The target is UDP-N-acetylglucosamine transferase subunit ALG13 from *Nematocida ausubeli*.

Target sequence: MRLVITTGSFGFNQLIDRIILSIDIISLQYNEIYIQYGMKEPESLKNLCLDGIPVRIHKVRYYSDINEFVMGADLIITHGGTGTVISLLGNTSLLGNIPFIVIPNKELINNHQVEYCDSISSDIFVSDLDSVVNDILKGGVQKRRLGLSESLWAEEIMPYL

Starting binder, a 90-residue minibinder: MSKRDKYLYIIVAHMFEKIMEEDPENEEKWDDMYEDLKDLVKKGKISEKTIEKTVKKYSKLIEKAKNPEKVKKMIKALKIVVKKINKYYS

Co-folded model of the target and the binder:
């Protein structure tokens, strides 16, 4: 199965560090992992040694199109960036019902991720650094759809966002 | 919070994330404006009219932004989206 991790343009090294720390366990379920790491690649990813671990790691600093980057994923782990969450909610025709988990990045200055994620946590799966590995191992996180029509969201709202 | 209000909340949060990226030197003042709009969302009172009232309160901030025309376009887009969502749930 394929795991895809996005961390925004600034990055979220605590999340990547947590994934790498548990790579042995995660690789039992996910034999292919895509990691977008942002501004500064964490040392844990840069120095990653997979000796004897049957997993393929694909890492990039940035992607140009989130839909192409996450396509074919069985699970998406993402930071709480509003643009990323809006994109994952809005384009079900390409992405289908791929489950995604949102981990708000508490380390950003003036970070509104925690607050807005809490406000919509009944509609999306919000987790944290302590729980994320267990949530990955559980697999099937139910994707929540907006209570709006998908055509309204995709065709009339997202073009303005 | 209603389903309508939840969608309006993430949209307001997103728009102000973009405005703060465009004009980071005024981030604290943009956060004040964001908090006012967030309060309107939580109270179920956000509309084109209440956004226009908030815009008037922050008119100096908008005019002194790093790129005031781009910020004005983002605020116009927010008003359009709020109108569309409010109409859908009306």
């Amino acid at each position: 199965m394929r795991l895809v991790i996005t961390t925004g343009s600034f990055g979220f090294n605590q999340l990547i560090d947590r994934i790498i720390l548990s790579i042995d366990i995660i690789s039992l379920q996910y034999n292919e992992i895509y990691i977008q790491y942002g501004m500064k690649e964490p040392e844990s990813l840069k120095n990653l040694c997979l000796d004897g671990i049957p997993v393929r790691i694909h890492k990039v600093r940035y992607y140009s199109d989130i839909n192409e980057f996450v396509m074919g994923a069985d699970l998406i782990i993402t930071h709480g960036g509003t643009g990323t969450v809006i994109s994952l909610l809005g384009n079900t025709s390409l992405l289908g019902n791929i489950p995604f988990i949102v981990i708000p990045n508490k380390e950003l200055i003036n970070n509104h991720q925690v607050e807005y994620c809490d406000s919509i946590s009944s509609d999306i799966f919000v987790s944290d650094l302590d729980s994320v590995v267990n949530d990955i191992l559980k697999g099937g996180v139910q994707k929540r759809r907006l209570g709006l029509s998908e055509s309204l969201w995709a065709e009339e709202i997202m073009p303005y966002l | 919070m209603s389903k309508r209000d939840k969608y309006l909340y993430i949209i307001v949060a997103h728009m102000f994330e973009k405005i703060m990226e465009e004009d980071p030197e005024n981030e604290e003042k943009w956060d004040d404006m964001y908090e006012d709009l967030k309060d309107l969302v939580k109270k179920g009172k956000i509309s084109e009219k209440t956004i226009e009232k908030t815009v008037k309160k922050y008119s100096k901030l908008i005019e002194k932004a790093k790129n005031p025309e781009k910020v004005k376009k983002m605020i116009k887009a927010l008003k359009i989206v709020v109108k569309k969502i409010n109409k859908y749930y009306s």

Both the structures and the binding outcomes described here are computed by structure prediction; none of them has been measured.

The first design makes one edit, Y9R, in the binder's helix 1. Tyr9 hydrogen-bonds to the target's Glu115 and packs against target residues Tyr116 and Ser119. The edit is predicted to be neutral, so the starting binder remains the baseline. Arg9 forms a salt bridge with Glu115 but no longer packs on Tyr116 and Ser119. Probably the gain in charge pairing and the loss of aromatic packing roughly cancel.

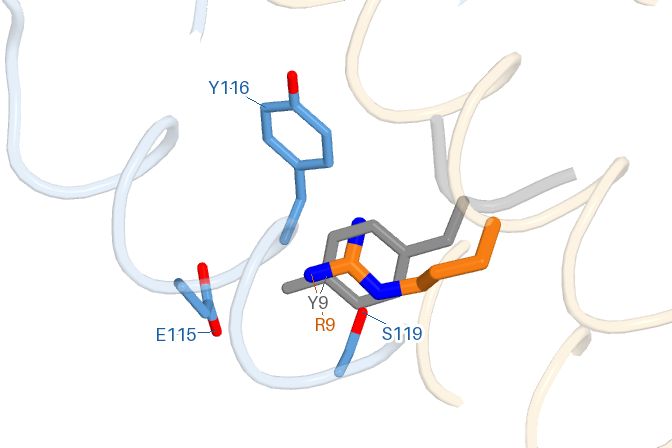
Y9R beside target residues Glu115, Tyr116 and Ser119, with the old side chain in gray, the new one in orange and the target in blue. Throughout, dashed lines are the polar contacts of just the one model drawn; some don't hold up in repeat predictions, and the text doesn't count them.

Next comes I11A, also in helix 1. In the baseline, Ile11 packs against the target's Trp153 and Leu161, two greasy side chains. This design is predicted to diminish binding, and the baseline stays. The model does not place Ala11 reliably, so its new contacts cannot be read. The likely reason is size: alanine is too small to cover the hydrophobic surface that isoleucine covers.

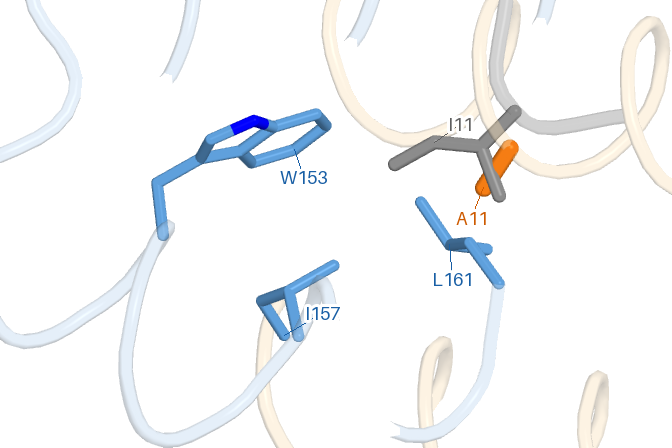
I11A, with target residues Trp153, Ile157 and Leu161.

Y7E + K84D changes two helices at once. Tyr7, in helix 1, packs on the target's Leu146, Gly147 and Leu148, and its side chain hydrogen-bonds to the backbone of Gly147. Lys84, in helix 4, packs on the target's Glu156 and forms a salt bridge with it. Together the edits are computed to be unfavorable, and the baseline is unchanged. Neither new side chain is placed with confidence. K84D sets a negative charge near a negative target residue, and Y7E swaps an aromatic ring for a charge, so either could plausibly hurt; the pair cannot be separated.

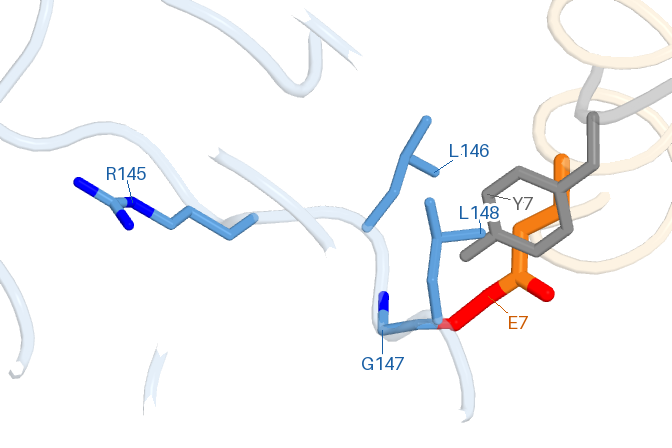
Y7E, with target residues Arg145, Leu146, Gly147 and Leu148.

K3S + I10L stays within helix 1. Lys3 sits at the margin, with only a marginal contact to the target's Gly147. Ile10 is more central, packing on target residues Val85, Ile86 and Tyr116. The design is predicted to be beneficial and becomes the new baseline. Ser3 makes no steady contact. Leu10 keeps Ile86 and Tyr116, gives up Val85, and adds Thr82 and Trp153. Leucine's different branching may suit this greasy patch better, though K3S was not tested apart from it.

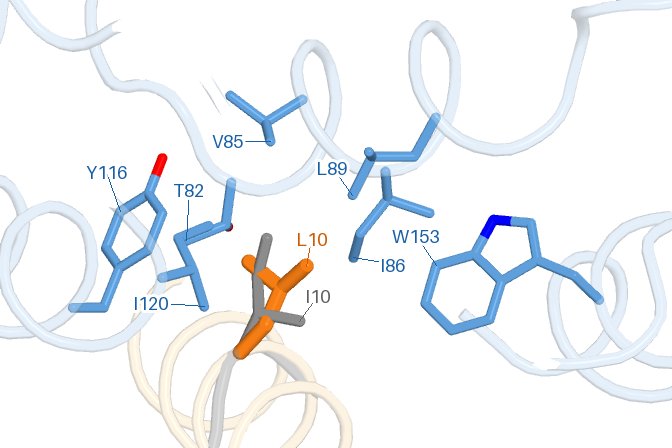
I10L, with target residues Thr82, Val85, Ile86, Leu89, Tyr116, Ile120 and Trp153.

Y89N lies near the end of helix 4. In the baseline, the side chain of Tyr89 hydrogen-bonds to the backbone of the target's Gly147, and its ring packs on the target's Leu148. The edit is predicted to be harmless, no better and no worse, and is not carried forward. Asn89 keeps only a glancing contact with Leu148. Since so much contact disappears at so little predicted cost, Tyr89 probably contributes little.

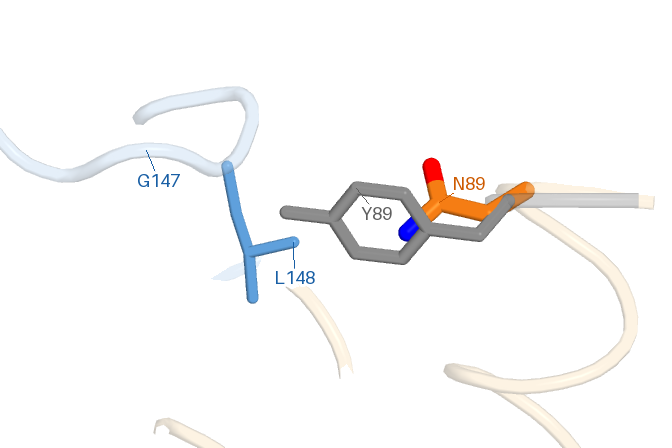
Y89N, with target residues Gly147 and Leu148.

L10F + V81E returns to position 10 and adds an edit in helix 4. Leu10 packs on the target's Thr82, Ile86, Tyr116 and Trp153, while Val81 packs on the target's Ile157 and Tyr160. By the score this design is far inferior to the baseline, which stays. Neither Phe10 nor Glu81 has a dependable placement. One plausible cause is the charge that V81E brings to a hydrophobic contact; phenylalanine's bulk may also be a poor fit, and the trial cannot say which matters more.

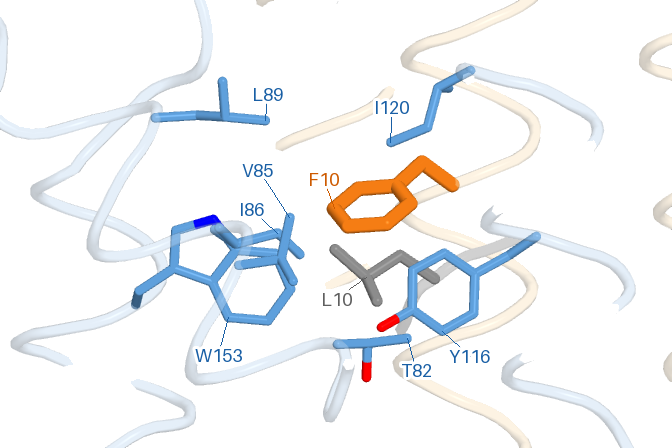
L10F, with target residues Thr82, Val85, Ile86, Leu89, Tyr116, Ile120 and Trp153.

E17A + I85H + Y89H makes three edits. Glu17, in helix 1, hydrogen-bonds to the target's Thr82 and packs on it. In helix 4, Ile85 packs on the target's Ile157, and Tyr89 has the Gly147 and Leu148 contacts already described. The combination is predicted to be strongly deleterious, and the baseline holds. None of the three new side chains is confidently positioned. Losing a polar partner for Thr82 and placing a polar ring against Ile157 could both contribute, but no single edit can be blamed.

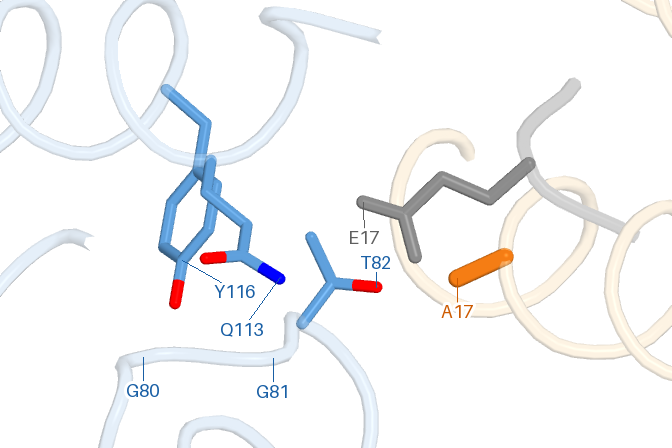
E17A, with target residues Gly80, Gly81, Thr82, Gln113 and Tyr116.

I11W + Y89L enlarges one side chain and makes another purely hydrophobic. Ile11 packs on the target's Trp153 and Leu161; Tyr89 again touches Gly147 and Leu148. The design is computed to be neither favorable nor unfavorable, so the baseline is kept. Trp11 spreads over target residues Ile86, Trp153, Ile157, Tyr160 and Leu161, and Leu89 packs on Gly147 and Leu148 without the hydrogen bond. Nearby, the binder's Tyr88 loses its hydrogen bond to the backbone of the target's Ser149. The wider packing may be offset by these polar losses.

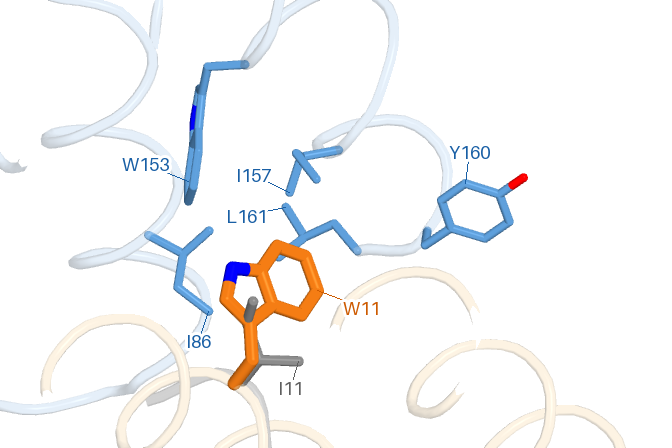
I11W, with target residues Ile86, Trp153, Ile157, Tyr160 and Leu161.

H14T is a single edit in helix 1. His14 hydrogen-bonds to the target's Thr82 and packs on target residues Thr82, Ile86 and Leu161. The edit is predicted to be harmful, and the baseline does not move. Thr14 is actually rich in hydrogen bonds: its backbone and its side chain each bond to Thr82, and the side chain also reaches the backbone of the target's Gly83. What it lacks is packing on Ile86 and Leu161. The smaller side chain probably leaves that greasy surface less well covered.

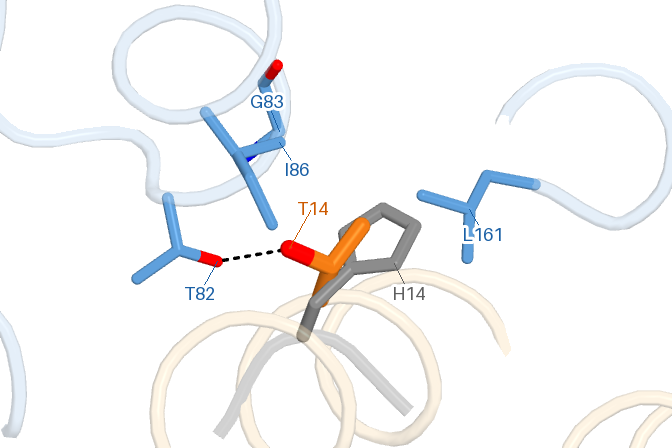
H14T, with target residues Thr82, Gly83, Ile86 and Leu161.

E27R reverses a charge in helix 2, where Glu27 hydrogen-bonds to the target's Asn110. By the score the design is neither superior nor inferior, and the baseline stands. Arg27 only grazes the target's Ile109 and Asn110. Asn110 is uncharged, so reversing the binder's charge here probably matters little.

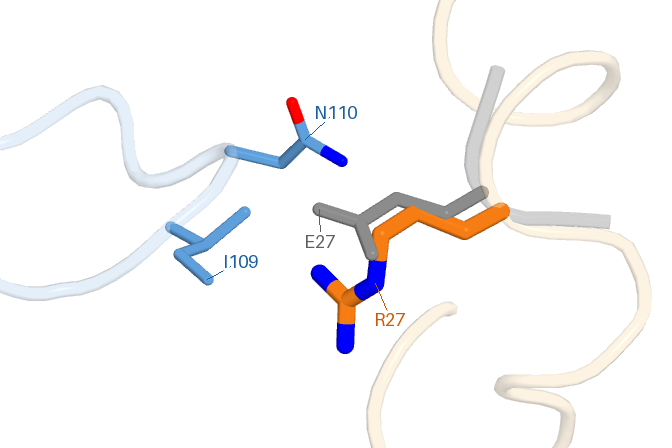
E27R, with target residues Ile109 and Asn110.

Y7I + I85Y removes an aromatic ring from helix 1 and adds one to helix 4. In the current baseline, Tyr7 hydrogen-bonds through its side chain to the backbones of the target's Arg145 and Gly147, and packs on target residues Leu146, Gly147, Leu148 and Trp153. Ile85 packs on the target's Ile157. The design is predicted to diminish binding and is set aside. Ile7 retains only Leu146 and Leu148. Tyr85 hydrogen-bonds to the backbone of Gly147 and packs on the target's Leu148 and Leu152, but leaves Ile157. Isoleucine, with no ring and no polar group, probably cannot replace what Tyr7 does, though I85Y may share the blame.

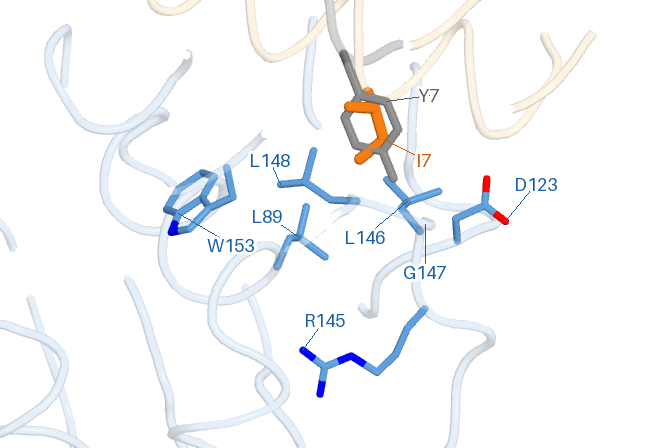
Y7I, with target residues Leu89, Asp123, Arg145, Leu146, Gly147, Leu148 and Trp153.

A77N sits in helix 4, where Ala77 packs on the target's Tyr160. This single edit is predicted to boost binding, and it joins the baseline. Asn77 still packs on Tyr160, and its side chain adds a hydrogen bond to that residue's backbone. The extra polar contact, gained without losing the packing, is the likely reason.

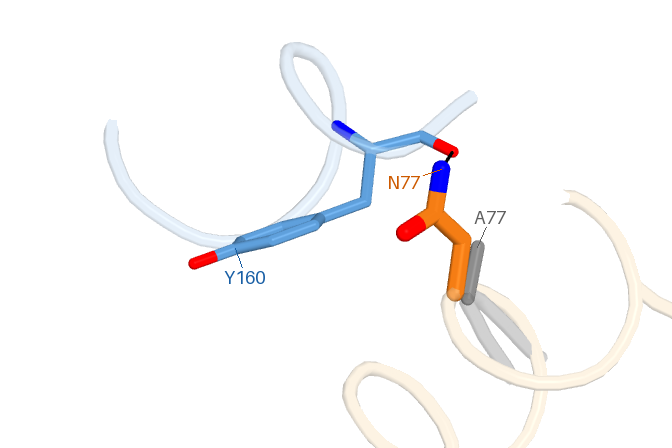
A77N, with target residue Tyr160.

Y7H + L10T makes two helix 1 positions more polar. Tyr7 hydrogen-bonds to the target's Asp123 and to the backbone of Gly147, and packs on target residues Leu146, Gly147, Leu148 and Trp153. Leu10 packs on the target's Thr82, Ile86, Tyr116 and Trp153. The design is computed to be highly unfavorable, and the baseline remains. His7 keeps only Leu148 and Trp153; Thr10 keeps Ile86 and Tyr116, with a hydrogen bond to Tyr116. Both side chains are smaller than those they replace, and the lost hydrophobic cover probably outweighs the one new polar contact.

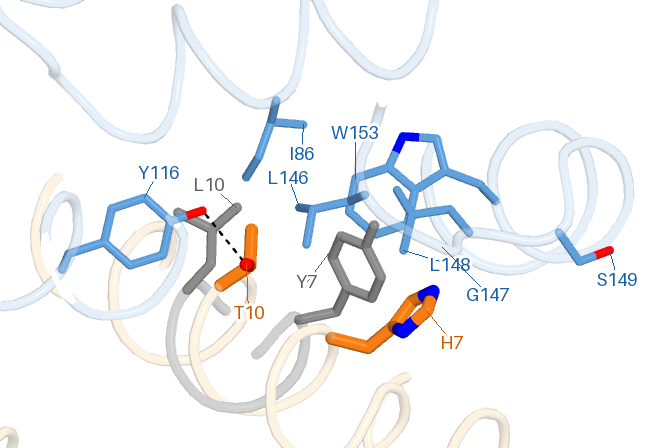
Y7H and L10T, with target residues Ile86, Tyr116, Leu146, Gly147, Leu148, Ser149 and Trp153.

Y7W + A13L + E48S combines two helix 1 edits with one in helix 3. Tyr7 has the contacts just listed, Ala13 only brushes the target's Thr82, and Glu48 has no steady contact with the target. The design is predicted to boost binding by a large margin and becomes the baseline. Trp7 gives up Tyr7's hydrogen bonds but packs on the target's Ile86, Leu89, Gly90, Leu146 and Leu148. Leu13 packs on target residues Thr82, His112 and Tyr116, while Ser48 touches nothing steadily. Added hydrophobic contact at positions 7 and 13 is the likely source, but their shares are unknown.

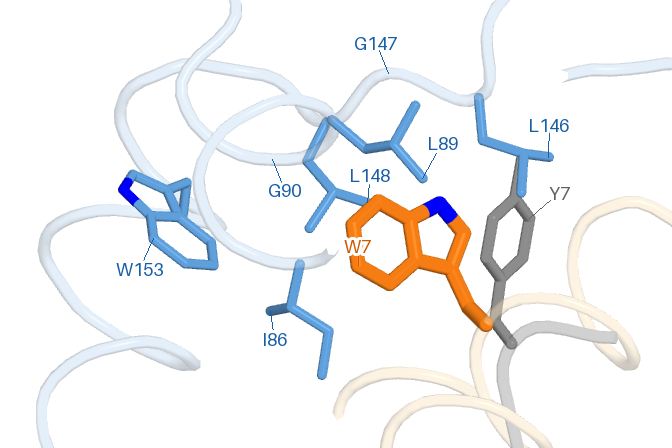
Y7W, with target residues Ile86, Leu89, Gly90, Leu146, Gly147, Leu148 and Trp153.

L13M + E17V edits neighboring turns of helix 1. Leu13 packs on the target's Thr82, His112 and Tyr116; Glu17 hydrogen-bonds to Thr82 and packs on it. The pair is predicted to be very harmful, and the baseline is retained. Met13 keeps all of Leu13's contacts and adds the target's Glu115, whereas Val17 loses Thr82 and packs on His112 instead. The missing polar contact with Thr82 is the more visible loss, though the two edits are not separated.

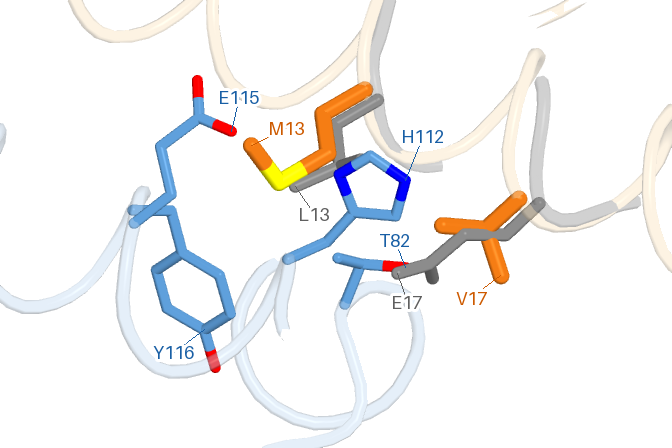
L13M and E17V, with target residues Thr82, His112, Glu115 and Tyr116.

The best design overall is the one that introduced Y7W + A13L + E48S, which also carries K3S, I10L and A77N. It is predicted to bind far better than the starting binder.

Final binder: MSSRDKWLYLIVLHMFEKIMEEDPENEEKWDDMYEDLKDLVKKGKISSKTIEKTVKKYSKLIEKAKNPEKVKKMIKNLKIVVKKINKYYS

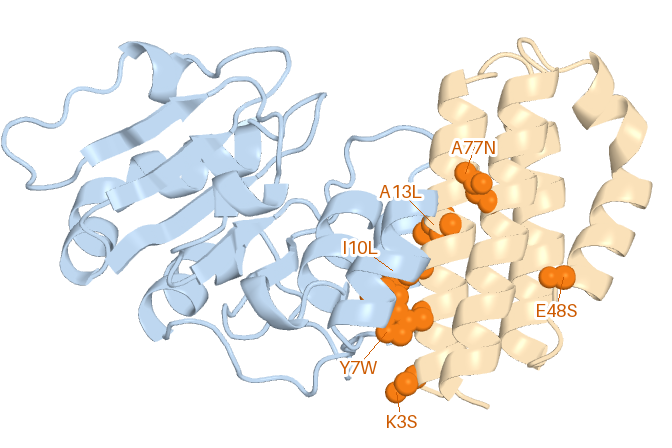
The whole final complex, with the target in pale blue, the binder in pale orange, and the side chains that differ from the start as orange spheres.

What this target wants, according to the predictions, is a helix 1 that covers its greasy surface generously. Position 7 favors a large aromatic side chain: tryptophan appears in the strongest design, while glutamate, isoleucine and histidine all appear in weaker ones, always alongside other edits. Position 10 favors leucine; phenylalanine and threonine occur only in much weaker pairs. Position 11 needs hydrophobic bulk, since alanine alone costs binding, yet tryptophan brings no clear gain. Leucine at 13 looks useful, with the same caution about combined edits.

Polar contacts matter where they add to packing. Asn77 is the clearest case, because it was tested alone. His14 should stay, as threonine's extra hydrogen bonds do not make up for its smaller size. Glu17 is best kept for Thr82, since both designs that lose it fare much worse. In helix 4, hydrophobic residues at 81 and 85 and a positive charge at 84, facing Glu156, are the safer choices, though no edit there was tested alone. Positions 9, 27 and 89 tolerate change and offer room for other goals. Above all, the predictions advise against shrinking the hydrophobic side chains of helix 1 or placing charge where the target is greasy.